Q: The target is a YbjN domain-containing protein: MSRSTSSEAIERGWDEPWYRIRSEGFEASFLPSDGEDLDEVCNVDVFVTMEDGSRWTATVFTVTEVERLMKLWAGTDEALGGRYFWVSDGLIVRDPGIDNMTAVITGLIENGEFSEVFQRVTNH

The starting binder is a nanobody, numbered sequentially along its chain: QLQLVESGGGLVQAGGSMRLSCAASGSIIYYAMGWHRQAPGKQRELVAAIARANTTYDDSVKGRFTISRDNTKNTVYLQMNSLKVEDTAVYYCARWDGFSPDKLYWGQGTQVTVSS

Backbone model:
């Protein structure tokens, strides 16, 4: 019987260069930039191992980070000078931080949406 | 299955530059890749890692080394500038197995020797 709320981590910690969070049903491995405050992470690659052994990946951005990138691109040829943002394996979240991103992953799994958002990785 | 082949090593004078390449036999786009090095008498240590968007560096190489990737060529690079004698080591390309993060696939290594 579980009395905890969803998104609570069972175990977490550094396994350099990875920051890993093990939750009920999955384990997420994040690669934050050097010296980045985990509560302020806004643009990060994530690898997820599901309980059934399946392996998945996405890049997670905050809304603010997407806006920053599009403005940054205005001085370049990227995305027609930042007129659009598109990434096939991208997930946009409102708020920053590894804890929030883990809670979002939990919610996507619970809602049955995870496999439509994350890209399946096959081991060769 | 996966094969990683390093190239670009050799002898260079202190203060010089060198670029290492690592060609993978398969797609690397959804994997974290890294460069490690092992100096004589020392343990192998992480130098730099790169996933799709994020990079991280050992403190001893920050500002001097740059890891990058070309996913269309399945190749990872390590640009090494302002080389020091202390950078002398065998450099290994690696790919993390994201399902066992303490397990890596390794290349055979390439020697970098920095002379004073």

A: Every structure here is computed, and every outcome comes from comparing predicted interfaces rather than from measurement.

Q: What does Y31W do in the binder's CDR1?

A: It is predicted to be tolerated. Tyr31 only grazes the target's C-terminal stretch, from Val121 to His124, while the larger tryptophan settles against Val121. That nonpolar contact brings no clear gain, so the starting design remains the incumbent, the best design so far.

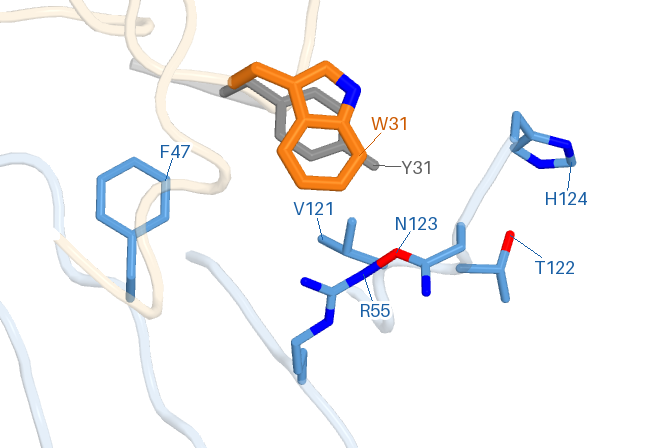
Y31W near target Val121 to His124, with the old side chain in gray, the new one in orange and target residues in blue. In every panel, a dashed line is a polar contact in that particular model; the text counts only contacts that most of the models share.

Q: And A51N, in CDR2?

A: This substitution is predicted to diminish binding. The binder's Ala51 rests against target Leu31 and Asp45. The asparagine variant cannot be placed reliably, so its contacts are unknown, but a spot that suits a methyl group may be too tight for a larger, polar amide.

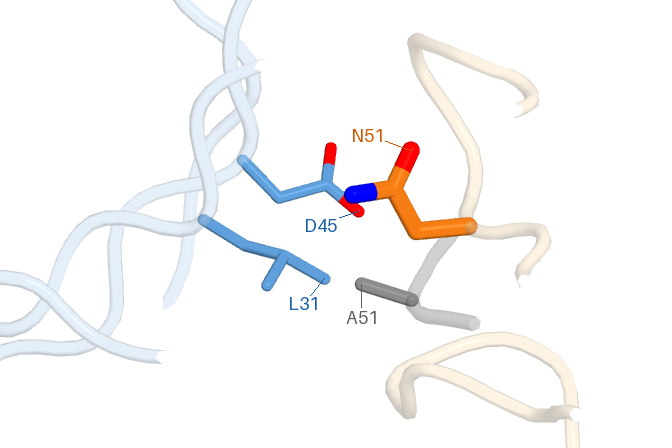
A51N with target Leu31 and Asp45.

Q: What about Y57F, further along CDR2?

A: The change is predicted to be neutral. Binder Tyr57 makes a backbone hydrogen bond to target Asp34, and phenylalanine keeps it. That bond does not use the ring's hydroxyl, which probably explains why removing it matters little.

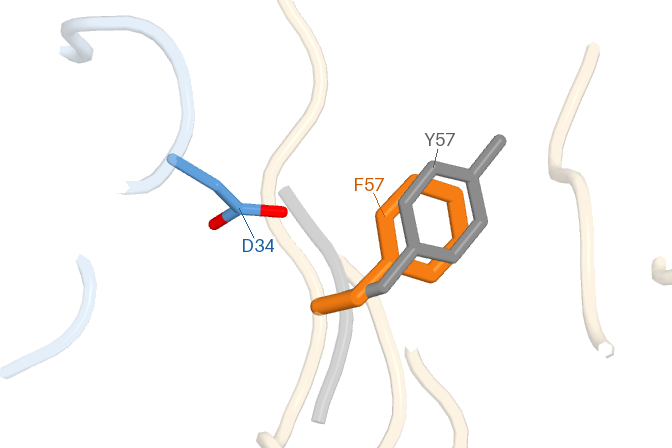
Y57F beside target Asp34.

Q: How does T56Y fare next door?

A: It is predicted to be advantageous. Binder Thr56 lies against target Pro17 and hydrogen-bonds to Asp34. Tyrosine trades that bond for one to Glu16 and leans on both Glu16 and Pro17. A broad ring with a polar tip plausibly covers this target loop better, even though binder Asp102 now sits near the like charge of target Asp15. This variant becomes the incumbent.

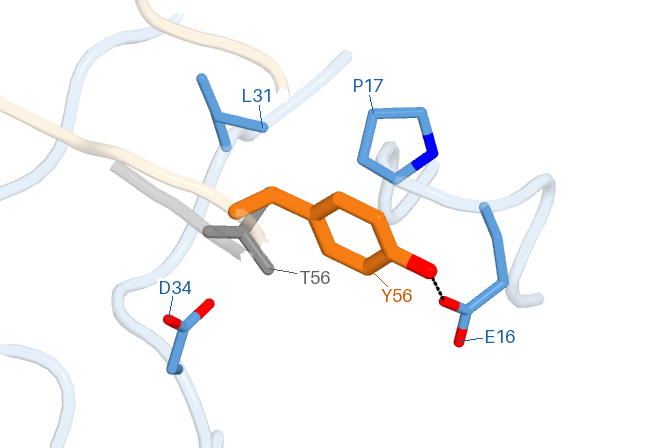
T56Y among target Glu16, Pro17, Leu31 and Asp34.

Q: What happens with T55P in CDR2 and R95K in CDR3 together?

A: The pair is predicted to be damaging. Binder Thr55 skims target Pro32, Ser33 and Asp34, and proline skims only Ser33. Binder Arg95 brushes target Asn123, while lysine finds no steady partner. Elsewhere, binder Arg52 gains a hydrogen bond to target Thr59. These contacts do not explain the loss. Proline might strain the loop, but neither substitution is isolated.

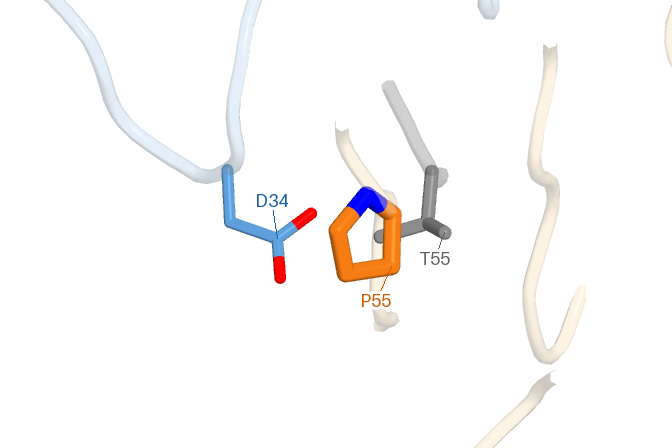
T55P near target Asp34.

Q: What does G98Q do in CDR3?

A: It is predicted to diminish binding sharply. Binder Gly98 lies just within reach of target Ser29 and Phe47, and the glutamine variant has no trustworthy placement. There may be no room for a side chain here, or the loop may need a backbone shape that glycine adopts most easily.

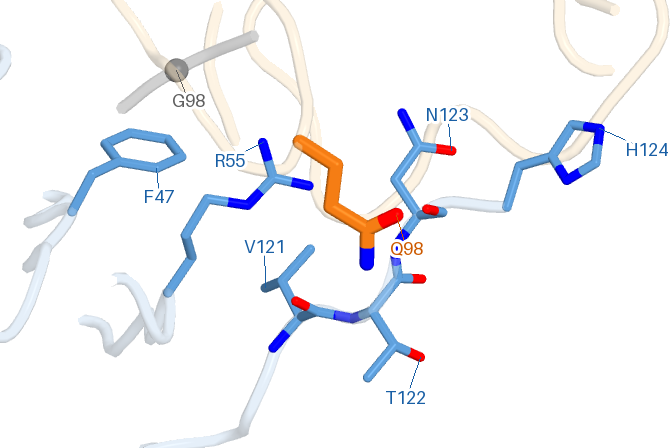
G98Q laid onto the earlier design's pose, with target Phe47, Arg55 and Val121 to His124.

Q: And W96Y, in the same loop?

A: The prediction is that it is damaging. Binder Trp96 sits against target Pro17 and Trp18, whereas with tyrosine the arrangement of the complex is uncertain. A reasonable inference is that those target rings are better matched by a wide indole than by a smaller phenol.

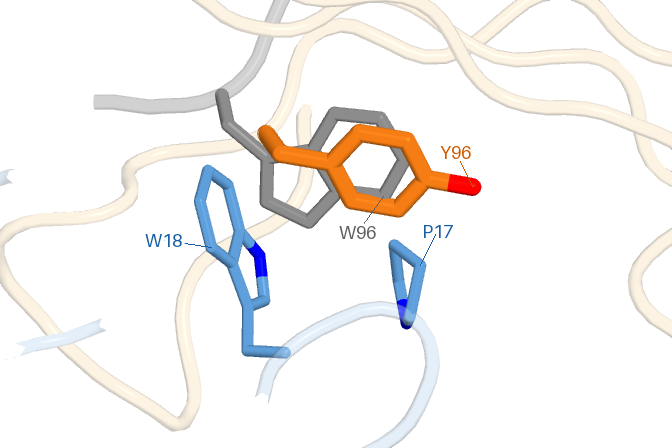
W96Y with target Pro17 and Trp18.

Q: What if W96Y comes with A53F in CDR2?

A: Together they are predicted to diminish binding. Binder Ala53 makes a backbone hydrogen bond to target Asp45; phenylalanine loses it but reaches Thr59, Phe61 and Val87. Binder Tyr96 keeps target Trp18 and lets go of Pro17. Binder Tyr57 also loses its bond to target Asp34, while binder Asp102 is no longer close to target Asp15. Since W96Y is unfavorable alone, it may account for the loss, leaving the effect of A53F open.

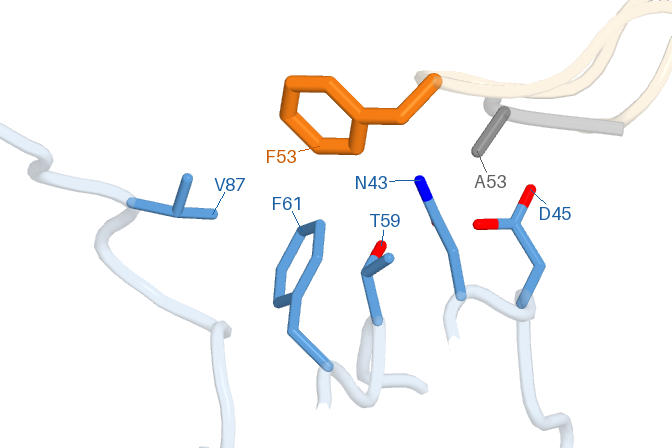
A53F with target Asp45, Thr59, Phe61 and Val87.

Q: How about Y30N in CDR1 with A53W?

A: This variant is predicted to boost binding greatly. Binder Trp53 keeps alanine's backbone bond to target Asp45 and adds contact with Thr59, Phe61, Trp73 and Val87. Binder Tyr30 lies against target Thr57, Gln119 and Val121, of which asparagine retains only Val121. In addition, binder Arg52 gains a hydrogen bond to target Ser88, and binder Asn54 closes up against target Asp45.

Covering a largely hydrophobic patch with an indole is a plausible source of the gain, but neither substitution appears alone, so the credit belongs to the pair. Both join T56Y in the incumbent.

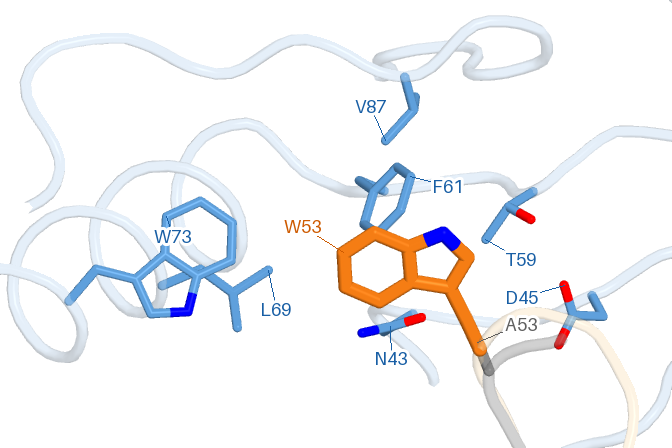
A53W with target Asp45, Thr59, Phe61, Leu69, Trp73 and Val87.

Q: What does N54V do in CDR2?

A: It is predicted to be severely damaging. Binder Asn54 nestles against target Leu31, Val44 and Asp45. It hydrogen-bonds to the backbone of Asn43 and Asp45 and to the Asn43 side chain, while its own backbone bonds to Asp45. The valine variant yields no dependable pose. Its branched, nonpolar side chain cannot form hydrogen bonds and probably fits this polar site poorly.

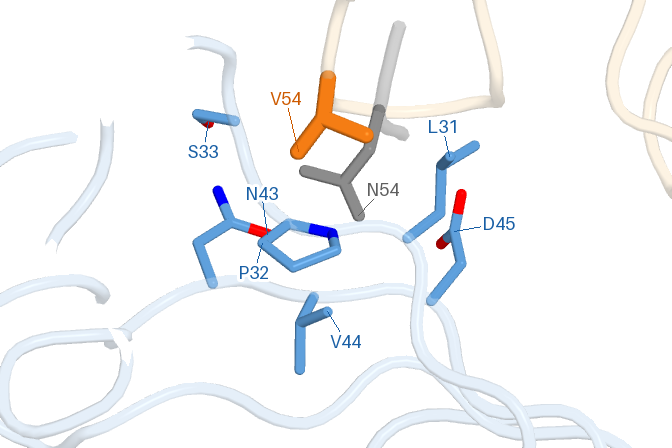
N54V among target Leu31, Asn43, Val44 and Asp45.

Q: And R52H, also in CDR2?

A: Predicted binding is about unchanged. Binder Arg52 lies against target Asp89 and forms a salt bridge with it, along with a hydrogen bond to Ser88 and a backbone bond to Asp45. Histidine keeps the backbone bond and hydrogen-bonds to Asp89, suggesting that the salt bridge is dispensable. The incumbent keeps arginine.

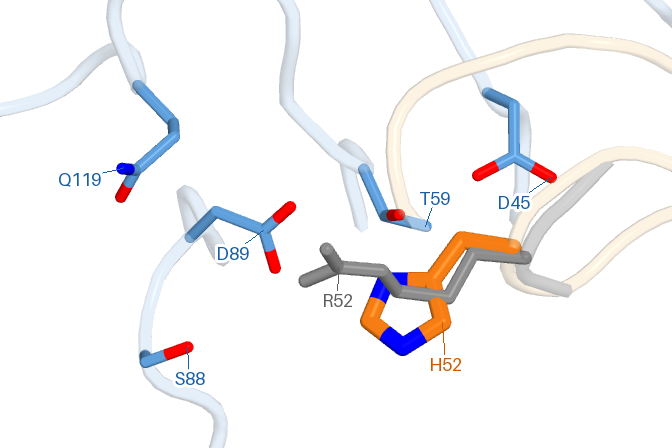
R52H with target Asp45, Ser88 and Asp89.

Q: What about R52K?

A: Lysine is predicted to be tolerated. It preserves the positive charge, the contact with target Asp89 and the salt bridge, but drops arginine's bonds to Ser88 and Asp45. Those bonds apparently add little, and the incumbent stands.

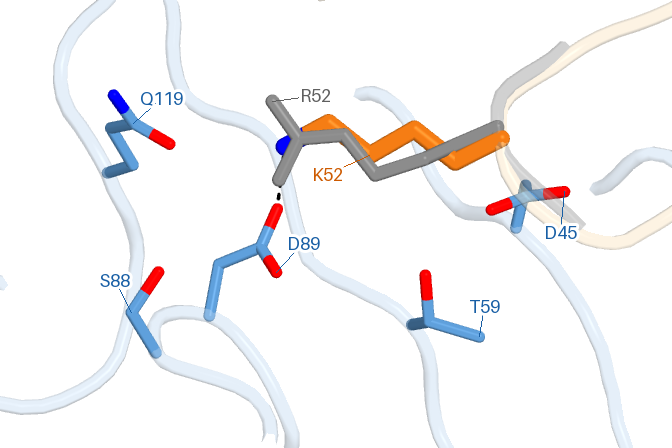
R52K near target Asp45, Ser88 and Asp89.

Q: How does Y57D fare?

A: It is predicted to make little difference. In the incumbent, binder Tyr57 only grazes target Asp34, and aspartate does the same. Binder Phe99 loses contact with target Phe47 at no evident cost. With phenylalanine and aspartate both accepted, side chain 57 seems peripheral to the interface.

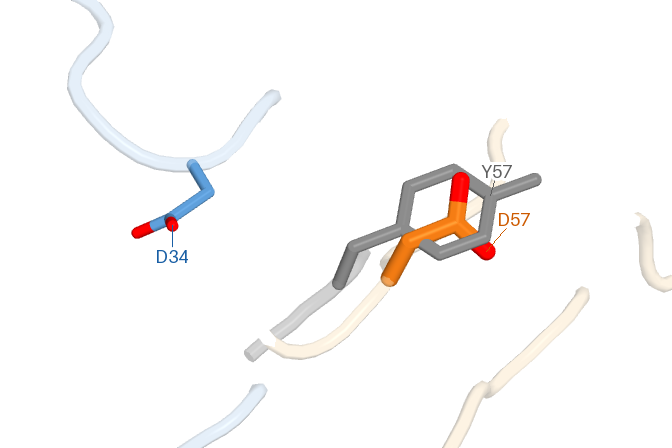
Y57D beside target Asp34.

Q: What happens when N54D is paired with D97F in CDR3?

A: The combination is predicted to diminish binding greatly, and the nanobody adopts a different pose. Binder residue 54 leaves its network around target Asn43 and Asp45 to touch and hydrogen-bond to Asn123. Binder Asp97 forms a salt bridge with target Arg55, whereas phenylalanine has no lasting contact. A carboxylate might be repelled by target Asp45, and the lost bridge might matter too, but the effects cannot be separated.

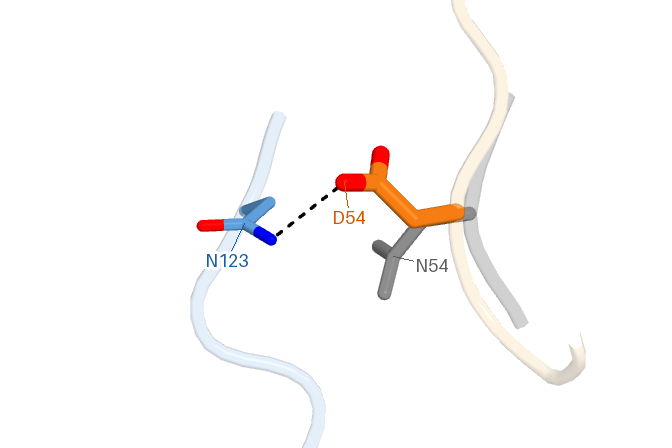
N54D with target Asn123, the old binder laid onto the new pose.

Q: What does F99A do in CDR3?

A: It is predicted to boost binding. Binder Phe99 rests on target Phe47, Arg55 and Val121. Alanine sits against Trp18 and Phe47 and makes a backbone hydrogen bond to Arg20, although binder Ala51 loses contact with target Phe47. The small side chain probably lets the main chain approach the target's strands closely enough to form that bond. F99A is carried into the incumbent.

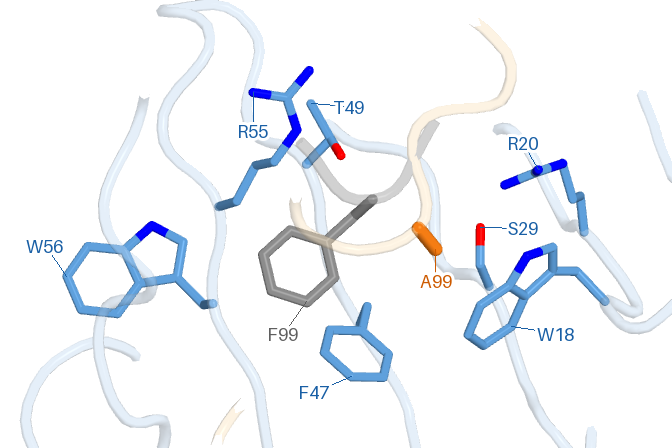
F99A among target Trp18, Arg20, Phe47 and Arg55.

Q: And R52E, back in CDR2?

A: The charge reversal is predicted to be tolerated. Arginine's salt bridge to target Asp89 disappears, and glutamate makes only glancing contact with Asp45, Thr59 and Asp89. Meanwhile, binder Asn30 meets target Thr57, and binder Asn54 gains a hydrogen bond to target Ser33. These may compensate, but the histidine, lysine and glutamate variants together suggest that charge matters little here. The incumbent is unchanged.

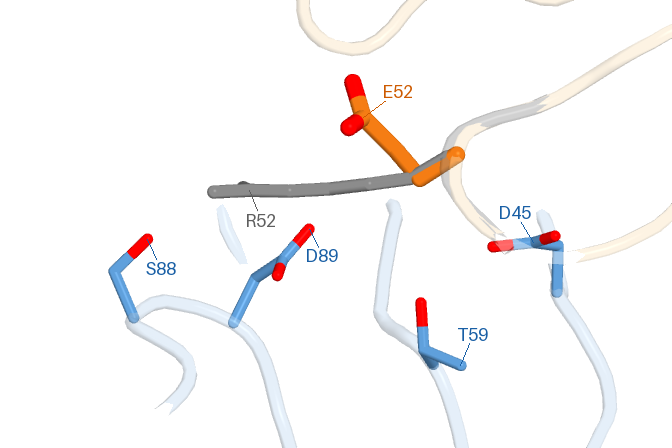
R52E with target Asp45, Thr59, Ser88 and Asp89.

Q: What about D97R together with A99V?

A: This variant is predicted to be damaging. Arginine replaces binder Asp97's salt bridge with a faint contact to the like-charged target Arg55. Binder Val99 touches target Thr49, giving up alanine's contacts with Trp18, Phe47 and Arg20. Binder Ser100 takes over from Pro101 against target Arg20 and makes a backbone bond to Glu27, while binder Asn30 reaches target Thr57. Repulsion at 97, extra bulk at 99 or both could be responsible.

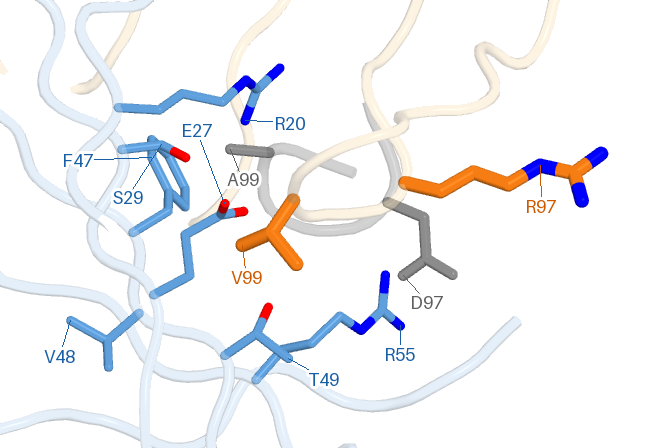
D97R and A99V with target Arg20, Glu27, Phe47, Thr49 and Arg55.

Q: How does N54H fare?

A: It is predicted to be strongly damaging. Like asparagine, histidine touches target Leu31 and Val44, hydrogen-bonds to the backbone of Asn43 and Asp45, and keeps its own backbone bond to Asp45. It shifts some packing from Asp45 to Asn43 and adds a bond to the Asp45 side chain. The contacts do not explain so large a loss, though the site may be sensitive to asparagine's exact size and shape.

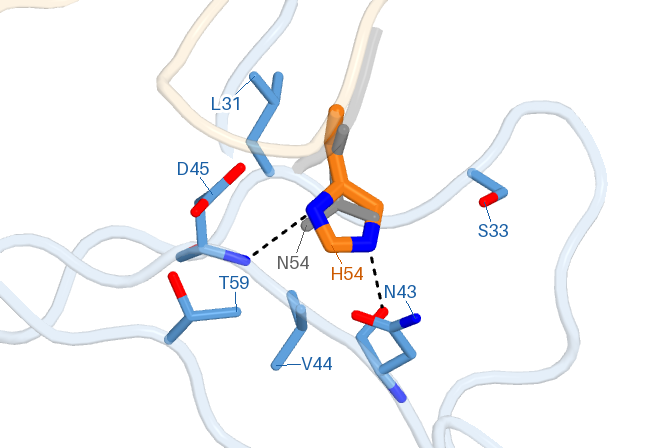
N54H among target Leu31, Asn43, Val44 and Asp45.

Q: Which design comes out best overall?

A: The variant carrying Y30N, A53W, T56Y and F99A, which together are predicted to boost binding greatly over the start. Its interface is modelled with confidence, and its sequence is: QLQLVESGGGLVQAGGSMRLSCAASGSIINYAMGWHRQAPGKQRELVAAIARWNTYYDDSVKGRFTISRDNTKNTVYLQMNSLKVEDTAVYYCARWDGASPDKLYWGQGTQVTVSS

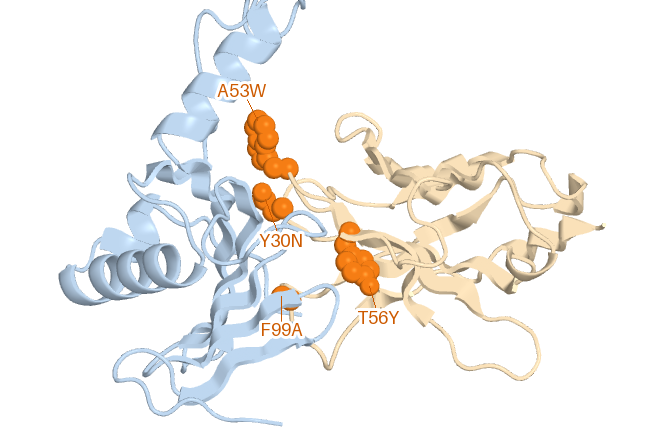
The whole final complex, with the target in pale blue, the binder in pale orange and the side chains that differ from the start as orange spheres.

Q: What does this target want from a binder?

A: The predictions favor an interface carried mainly by CDR2 and CDR3, with aromatic side chains in particular places. Binder Trp53, favored in company with Asn30, covers the target patch of Thr59, Phe61, Leu69, Trp73 and Val87. Binder Tyr56 lies along target Glu16 and Pro17, and binder Trp96 against target Pro17 and Trp18, with framework Leu46 and Ala49 also meeting that proline.

Elsewhere they favor small residues, namely the binder's Ala51, Gly98 and Ala99, whose backbone bonds to target Arg20. Among polar residues, they favor binder Asn54 against the target backbone at Asn43 and Asp45. Binder Asp97 opposite target Arg55 also looks worth keeping, though it changes only in paired substitutions.

Binder positions 31, 52 and 57 accept the alternatives tried. The predictions argue against replacing Asn54, adding bulk at 51, 98 or 99, shrinking Trp96 to tyrosine, or combining T55P with R95K.